What makes an 82-residue minibinder better against a thioesterase superfamily protein

The target is a thioesterase superfamily protein from Pseudomonadota, and the sequence below may be only one domain of it. Proteins of this superfamily typically hydrolyse thioester bonds.

Target sequence: MNTSLSSRLAGYETWNGHDPFEDHAGPFFFRRHEDGSITCAFEATPTHCNGGGFLHGGMLMTFADYSLFAIGKDVLDGPCVTVSLTGEFTAAAGAGEFVESRGEVVRNTGSMVFLRGQVFTGHGADERILLNFSGIVKRVKKRPLEK

The site has three parts. A loop near the start of the target runs from about Ser4 to His18, and a helix follows with acidic Glu22 and Asp23. Beside them lie Pro27 and Phe29, then a patch around Glu43, Pro46 and Thr47. The surface is therefore mixed: some greasy spots, some negative charge and plenty of exposed backbone.

The binder is a three-helix minibinder. Helix 2 covers most of the site, helix 1 reaches the acidic helix and Thr47, and helix 3 sits at the edge near target Leu5.

Starting sequence: GTITLKDKNGKEVEVDAEKAEELTERLKAIFRQRIKLIKDESSKEAYKNSMAHYFYAKAKNIFGSEEKADAALQLFIKAINQ

The two are predicted to dock like this:
Amino acid sequence: MNTSLSSRLAGYETWNGHDPFEDHAGPFFFRRHEDGSITCAFEATPTHCNGGGFLHGGMLMTFADYSLFAIGKDVLDGPCVTVSLTGEFTAAAGAGEFVESRGEVVRNTGSMVFLRGQVFTGHGADERILLNFSGIVKRVKKRPLEK
Amino acid sequence: GTITLKDKNGKEVEVDAEKAEELTERLKAIFRQRIKLIKDESSKEAYKNSMAHYFYAKAKNIFGSEEKADAALQLFIKAINQ
Repeated sequence: MNTSLSSRLAGYETWNGHDPFEDHAGPFFFRRHEDGSITCAFEATPTHCNGGGFLHGGMLMTFADYSLFAIGKDVLDGPCVTVSLTGEFTAAAGAGEFVESRGEVVRNTGSMVFLRGQVFTGHGADERILLNFSGIVKRVKKRPLEK
Repeated sequence: GTITLKDKNGKEVEVDAEKAEELTERLKAIFRQRIKLIKDESSKEAYKNSMAHYFYAKAKNIFGSEEKADAALQLFIKAINQ
């Protein structure tokens, strides 16, 4: 086995703490670029795919939900919940793809943050958009079981 | 307590034993379950690489040090190669 880290994921980060869903659904990563923008990534394997060998649509939606929180991290303070996540599946991909996301905060209000983005794979002329997504994340005051 | 680990160059590094054990055992268990579901070697290598990066990123967050994260990573890599 290769003991060195892949260059595709060099400089990528993950969230603090233990997220049991991410452990099983991912792993997912995010990276801040010099211009301040944030992109996310995961490496697709057969366990992310449906029976036809293509990335499961629910997997892409899971990654889009992760991406909302990563792309919006500079404005999402305190506990937040996803209120809305919508998207259009525009192309297929499968195991072996390096899947990425990009996006932006569209509007930051007192209680709601509106975001949009794309899930894609490939570079330059070979880039394919897999999902266009948009979402709304709501700030919540406190967790019900706060210790 | 602490345990002493060695980075890839053999340099000794001390890390929190409970945190290192929790992260290693949790991610090792997930890896062992998922790797069995992957049949082709290139996908296995991609998954191994992803899990190594995931471990390293989590370890960096936990220990606050690239040196400590690297030392913990070497142990994890050895464990998933068995």

The interfaces here are computer models, and the rankings come from scoring those models; nothing has been measured. Each mutant is compared with the parent sequence, meaning the best design so far.

1. The first mutant carries Leu37 to Met and Ala52 to Val. It ranks far worse, so the parent sequence stays. In the parent sequence, Leu37 on helix 1 packs against target Thr47, while Ala52 on helix 2 only grazes target Leu5. The mutant yields no reliable model of the complex. Both substitutions keep a nonpolar side chain, and the old contacts don't explain so large a drop.

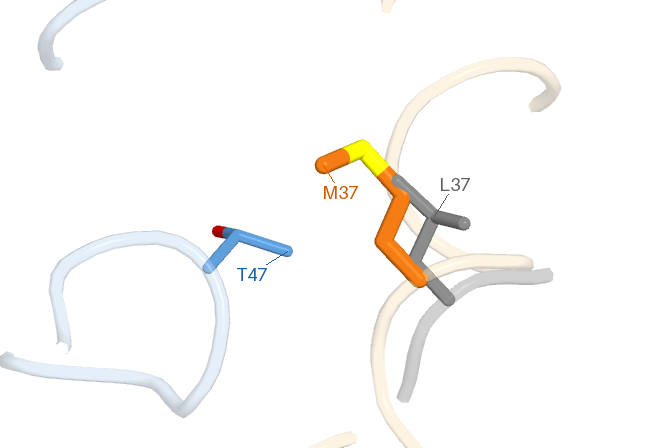
Leu37 to Met near target Thr47, with the old side chain gray, the new one orange and the target blue. The close-ups each come from a single predicted structure, whose polar contacts are dashed; only those that persist from model to model count as bonds in the text.

2. Next come His53 to Val, Tyr54 to Arg and Asn81 to Val. This mutant also ranks far worse and is dropped. On helix 2, His53 packs on target Leu5, Leu9 and Phe29 and hydrogen-bonds to the backbone of Ser6. Tyr54 sits among target Thr14, Glu22, Asp23, Pro27 and Phe29, with a hydrogen bond to Asp23. Asn81 has no steady contact. No dependable pose remains, perhaps because two aromatic side chains leave the middle of the site together.

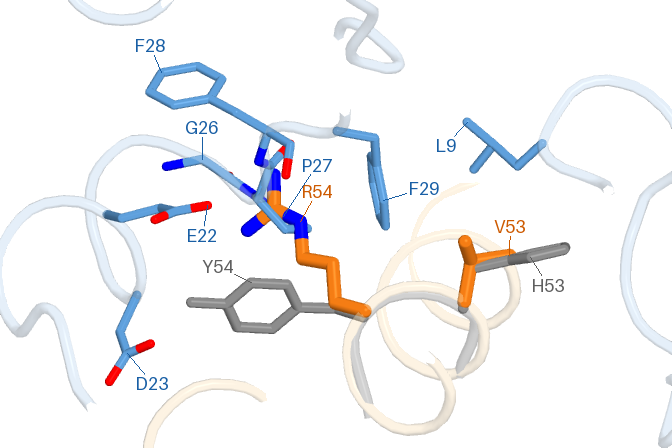
Tyr54 to Arg and His53 to Val, with target residues including Leu9, Asp23, Pro27 and Phe29.

3. Asn49 to Gly and Met51 to Pro change two nearby positions on helix 2. The mutant ranks far worse, and the parent sequence is kept. Asn49 hydrogen-bonds to target Glu43 and Met51 packs on target Pro27, but the mutant's interface can't be modelled with confidence. Proline and glycine both disfavor helices, so a disturbed helix 2 is a likely cause.

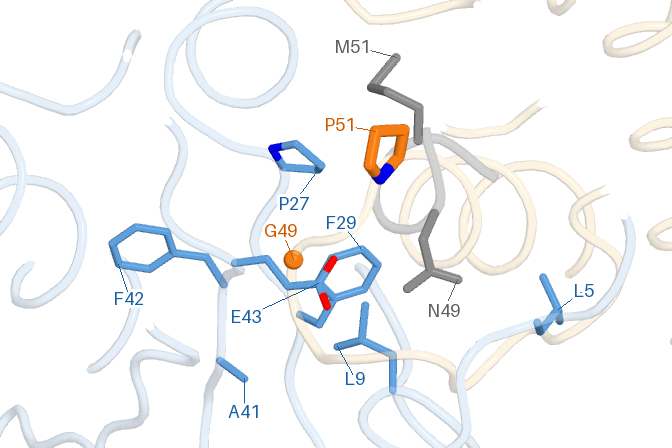
Asn49 to Gly and Met51 to Pro, with target residues including Pro27, Phe29 and Glu43.

4. Here the substitutions are Ile30 to Leu, Asn49 to Tyr and Tyr54 to Val. The result ranks far worse, and nothing is carried forward. Ile30 on helix 1 packs on target Asp23 and His24, Asn49 bonds to Glu43, and Tyr54 holds its central place. None of these contacts can be placed confidently in the mutant. Val54 has neither a ring nor a hydroxyl, which may account for part of the loss, though the three changes can't be separated.

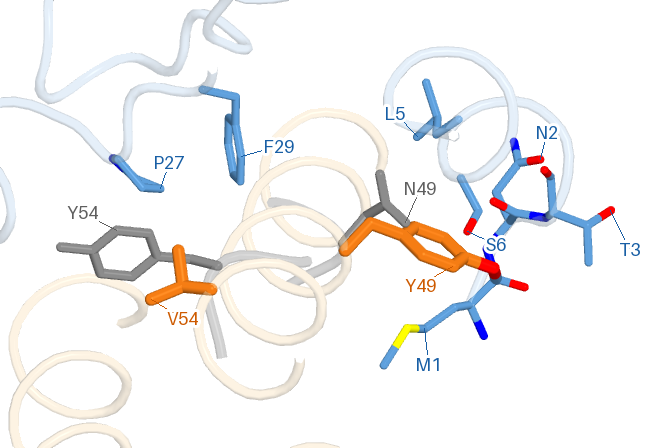
Tyr54 to Val and Asn49 to Tyr, with target residues including Leu5, Ser6, Pro27 and Phe29.

5. Arg26 to Lys, Ala57 to Arg and Asn61 to Gly are tried together. They rank far worse, leaving the parent sequence in place. On helix 1, Arg26 packs on target His18 and forms a salt bridge with Asp23. On helix 2, Ala57 packs on Glu13 and Thr14, while Asn61 packs on Asn16 and hydrogen-bonds to the backbone of Thr14 and Trp15. The model loses its confident pose. Gly61 has no side chain to make those bonds, a plausible contributor.

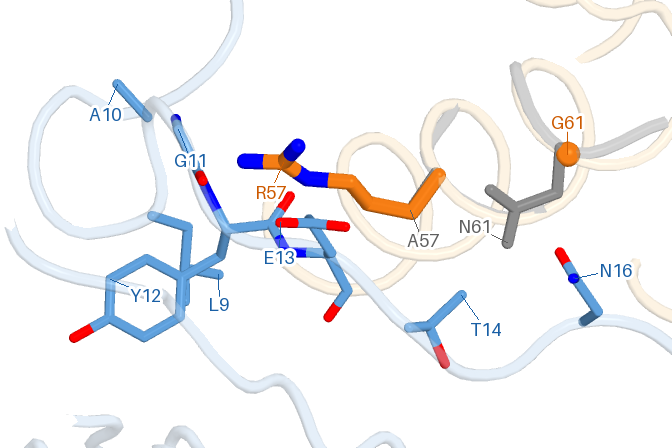
Ala57 to Arg and Asn61 to Gly, with target residues including Glu13, Thr14 and Asn16.

6. Asp40 to Ala and Asn81 to Asp look like quiet substitutions. The mutant nevertheless ranks far worse, and the parent sequence stands. Asp40, in the loop between helices 1 and 2, brushes target Pro46 at most, and Asn81 on helix 3 has no steady contact. The predicted complex is still lost, and the contacts give no reason.

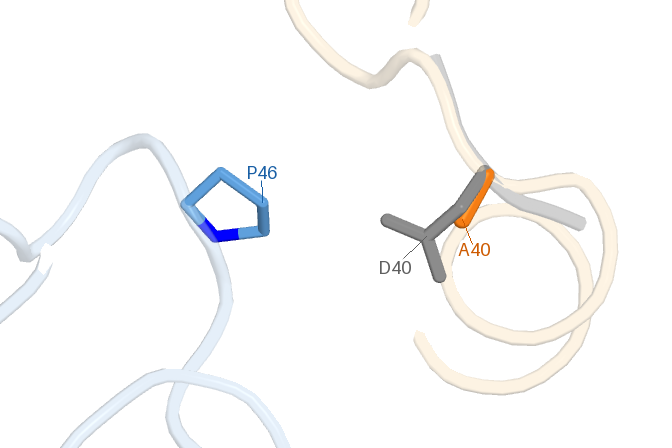
Asp40 to Ala beside target Pro46.

7. Arg26 to Ser, Ile30 to Asn and Asn49 to Leu make up this mutant. It ranks worse, though not drastically, and isn't kept. Ser26 merely touches target His18 and Asp23, and the salt bridge is gone. Asn30 still packs on Asp23 but no longer on His24. Leu49 trades its bond to Glu43 for faint touches on Ser4 and Ser6. Elsewhere, Leu27 gains packing on Asp23, Ser50 loses a hydrogen bond to Glu43, and Tyr54 loses Glu22. Serine is probably too short to do the work of Arg26.

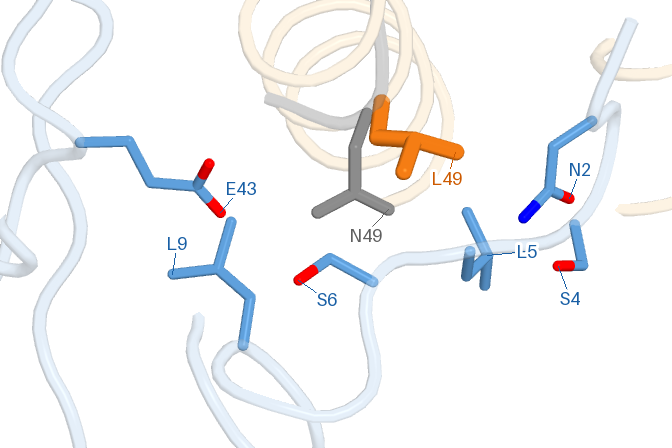
Asn49 to Leu, with target residues including Ser4, Ser6 and Glu43.

8. The substitutions are Ile30 to Glu, Ile38 to Val and Lys58 to Arg. The mutant ranks far worse, so the parent sequence holds. Ile30 faces target Asp23 and His24, and Ile38, in the loop, packs on Pro46. Lys58 on helix 2 packs on Thr14 and hydrogen-bonds to the backbone of Trp15 and Gly17. No trustworthy interface comes out of the model. Glu30 would bring negative charge towards Asp23, so repulsion is one likely factor.

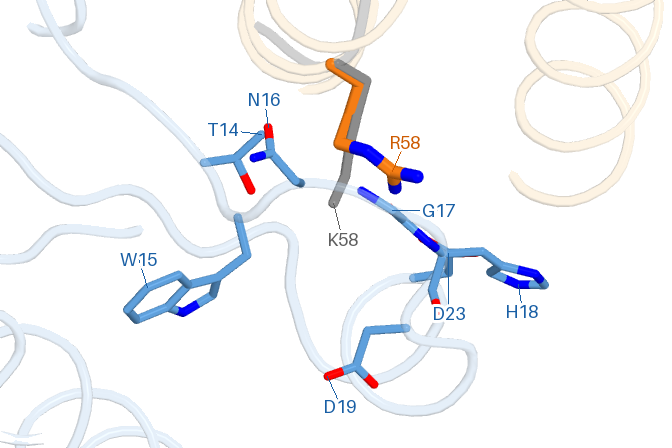
Lys58 to Arg, with target residues including Thr14, Trp15 and Gly17.

9. Ala52 to Ile, Tyr54 to His and Ile77 to Ala are combined. This ranks far worse and goes no further. Ala52 only skims target Leu5, and Ile77 on helix 3 has no steady target contact, so Tyr54 is the one substantial contact being replaced. The mutant's pose is not confident. Histidine keeps a ring but is smaller than tyrosine, which may leave that pocket less well filled.

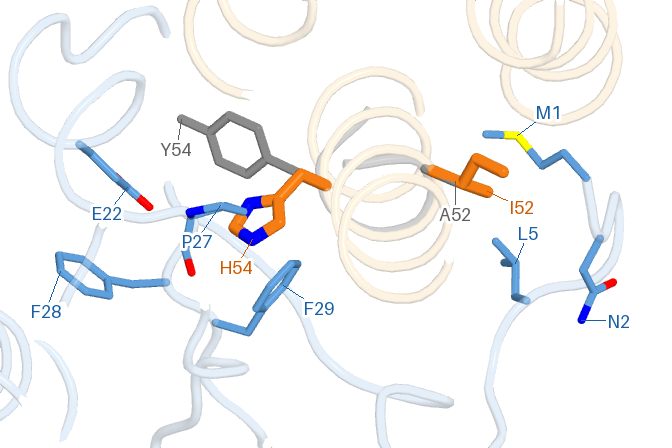
Tyr54 to His and Ala52 to Ile, with target residues including Leu5, Glu22, Pro27 and Phe29.

10. His53 to Tyr and Tyr54 to Leu alter the two central neighbors. The mutant ranks far worse, and the parent sequence remains. This time the contacts can be read. Tyr53 keeps target Leu5, Leu9 and Phe29 and adds Ala10, but loses the bond to the Ser6 backbone. Leu54 keeps Thr14, Asp23, Pro27 and Phe29, yet loses Glu22 and the hydrogen bond to Asp23. Ile38 also comes off Pro46. Packing largely survives, so the missing hydrogen bonds probably matter.

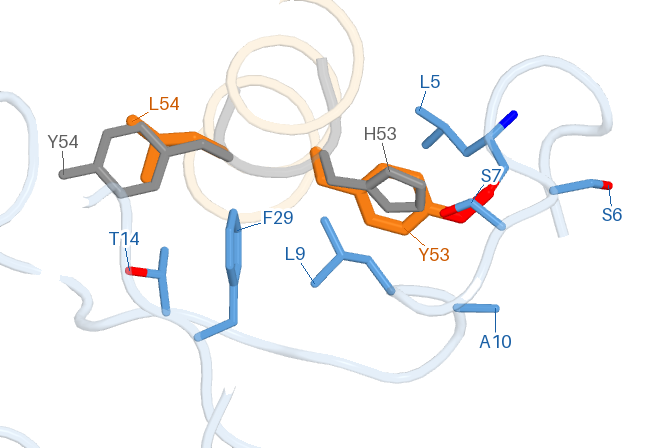
His53 to Tyr and Tyr54 to Leu, with target residues including Leu5, Ser6, Leu9 and Phe29.

11. Arg26 to Thr, Tyr54 to Met and Lys58 to Tyr change three contact residues. The outcome ranks far worse, and the parent sequence is retained. The salt bridge from Arg26 to target Asp23, the Tyr54 bond to the same residue and the Lys58 bonds to the backbone of Trp15 and Gly17 are all put at risk, and no firm pose is found. Met54 can't replace its hydrogen bond to Asp23, a probable part of the cost.

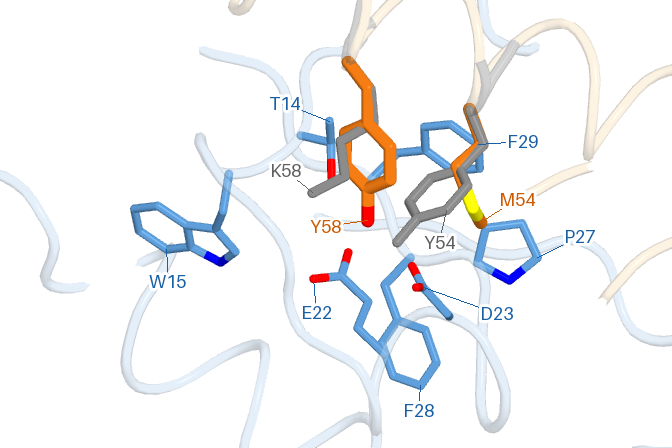
Tyr54 to Met and Lys58 to Tyr, with target residues including Thr14, Trp15, Asp23 and Phe29.

12. Leu37 to His, Lys58 to Val and Asn61 to Tyr come next. They rank far worse, and none is adopted. Leu37 packs on target Thr47, while Lys58 and Asn61 both hydrogen-bond to the backbone of the Thr14 to Gly17 loop. The model can't settle on an interface. Val58 has no polar group to offer that loop, which likely hurts.

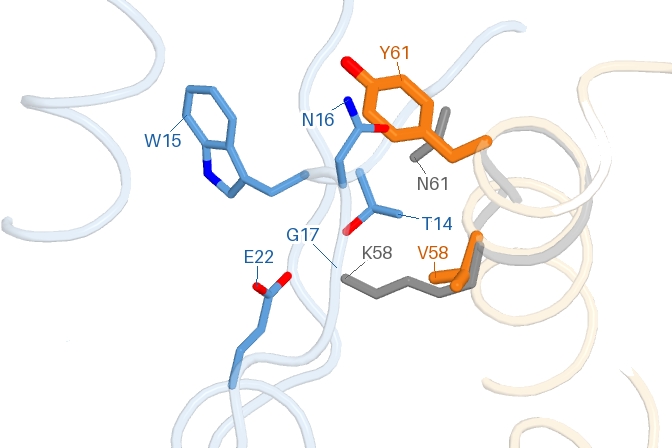
Lys58 to Val and Asn61 to Tyr, with target residues including Thr14, Trp15, Asn16 and Gly17.

13. This mutant has Arg26 to Tyr, Glu45 to Gln and Leu73 to Arg. It ranks better and becomes the parent sequence. Tyr26 packs on target His18 and Asp23 and swaps the salt bridge for a hydrogen bond to Asp23. Arg73 on helix 3 still packs on Leu5 and bonds to the backbone of Thr3; residue 45 has no steady contact before or after. Arg34 gains a bond to Thr45, and His53 gains bonds to the backbone of Leu9 and Tyr12. Asn49 loses Glu43, and Tyr54 loses Glu22. Tyrosine's mix of ring and hydroxyl plausibly suits this spot, but the credit is shared.

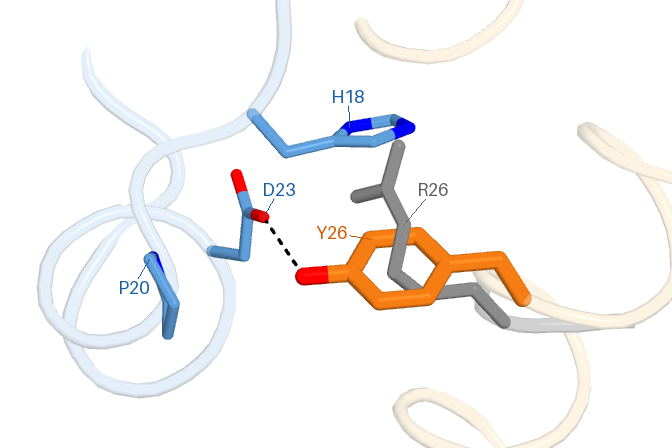
Arg26 to Tyr, with target residues His18, Pro20 and Asp23.

14. Ala46 to Ile and Lys48 to Phe sit near the start of helix 2. The mutant ranks better, and both substitutions are carried forward. Ala46 hardly meets target Glu43, whereas Ile46 packs on Glu43 and Thr45. Residue 48 has no steady contact either way. The larger side chain at 46 probably covers more of the target, though Phe48 can't be ruled out as a contributor.

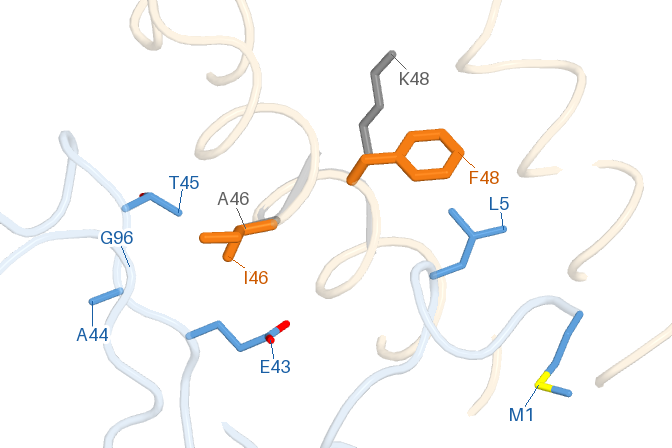
Ala46 to Ile and Lys48 to Phe, with target residues including Glu43, Ala44 and Thr45.

15. Leu37 to Tyr, Asn61 to His and Arg73 to Ala are made together. The mutant ranks better and is the new parent sequence. Tyr37 touches target Thr47 only lightly, less than Leu37 did. His61 keeps its bond to the Thr14 backbone and loses those to Trp15 and Asn16, but now packs on both residues. Arg73 had already lost steady contact in the parent sequence, so Ala73 gives up little there. Tyr56 gains packing on Leu5. An aromatic ring at 61 may suit Trp15, though no single substitution is isolated.

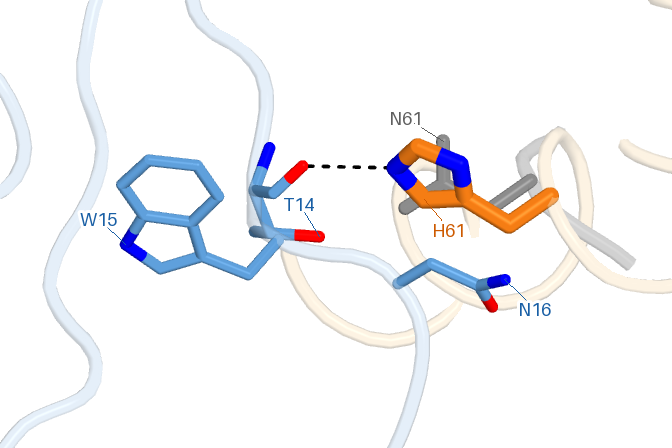
Asn61 to His, with target residues Thr14, Trp15 and Asn16.

16. Ile30 to Thr, Tyr47 to Arg and Ala52 to Ser are tested on that background. The mutant ranks far worse, and the parent sequence is unchanged. Ile30 packs on target Asp23 and His24; Tyr47 and Ala52 make only marginal contacts, with Pro27 and Thr45, and with Ser4 and Leu5. The confident pose disappears. Thr30 offers less nonpolar surface than isoleucine, which may be part of it.

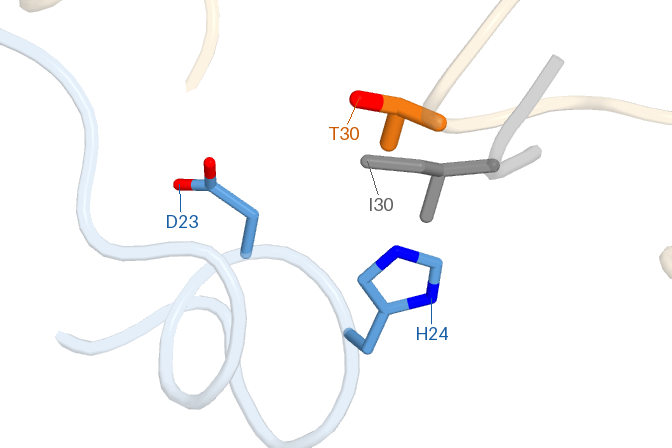
Ile30 to Thr, with target residues Asp23 and His24.

The best design overall is the mutant from trial 15. It ranks far better than the starting sequence, and its modelled interface is confident.

Final sequence: GTITLKDKNGKEVEVDAEKAEELTEYLKAIFRQRIKYIKDESSKQIYFNSMAHYFYAKAKHIFGSEEKADAAAQLFIKAINQ

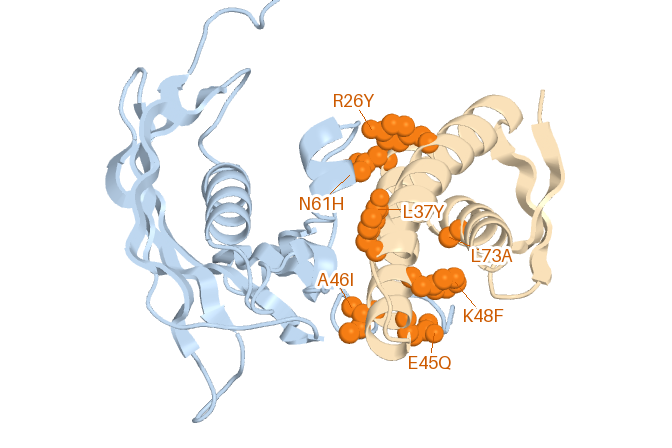
The whole final complex, target pale blue and binder pale orange, with side chains that differ from the start as orange spheres.

So what does this target want from a binder? The predictions favor a helix 2 that keeps Tyr54 in the middle, where it packs on target Pro27 and Phe29 and bonds to Asp23. Arg, Val, His, Leu and Met at that position all appear in mutants that rank far worse, though always with other substitutions. His53 beside it and Lys58 further along also look worth keeping, since both hydrogen-bond to target backbone; their replacements are likewise never tested alone.

Near Asp23, position 26 favors a side chain long enough to pack and make a polar contact. Tyr does this in the best design and Arg in the starting one, while mutants with short Ser or Thr rank lower. Position 30 appears to favor Ile. Position 46 favors a bulkier nonpolar residue against Glu43, and position 61 a side chain that can both bond to the Thr14 backbone and pack on Trp15, as His does.

The things to avoid are proline or glycine within helix 2, acidic residues facing Asp23, and nonpolar replacements where a side chain bonds to the target. Caution also applies away from the contacts: the substitutions at Asp40 and Asn81 look harmless, yet together they cost the predicted complex.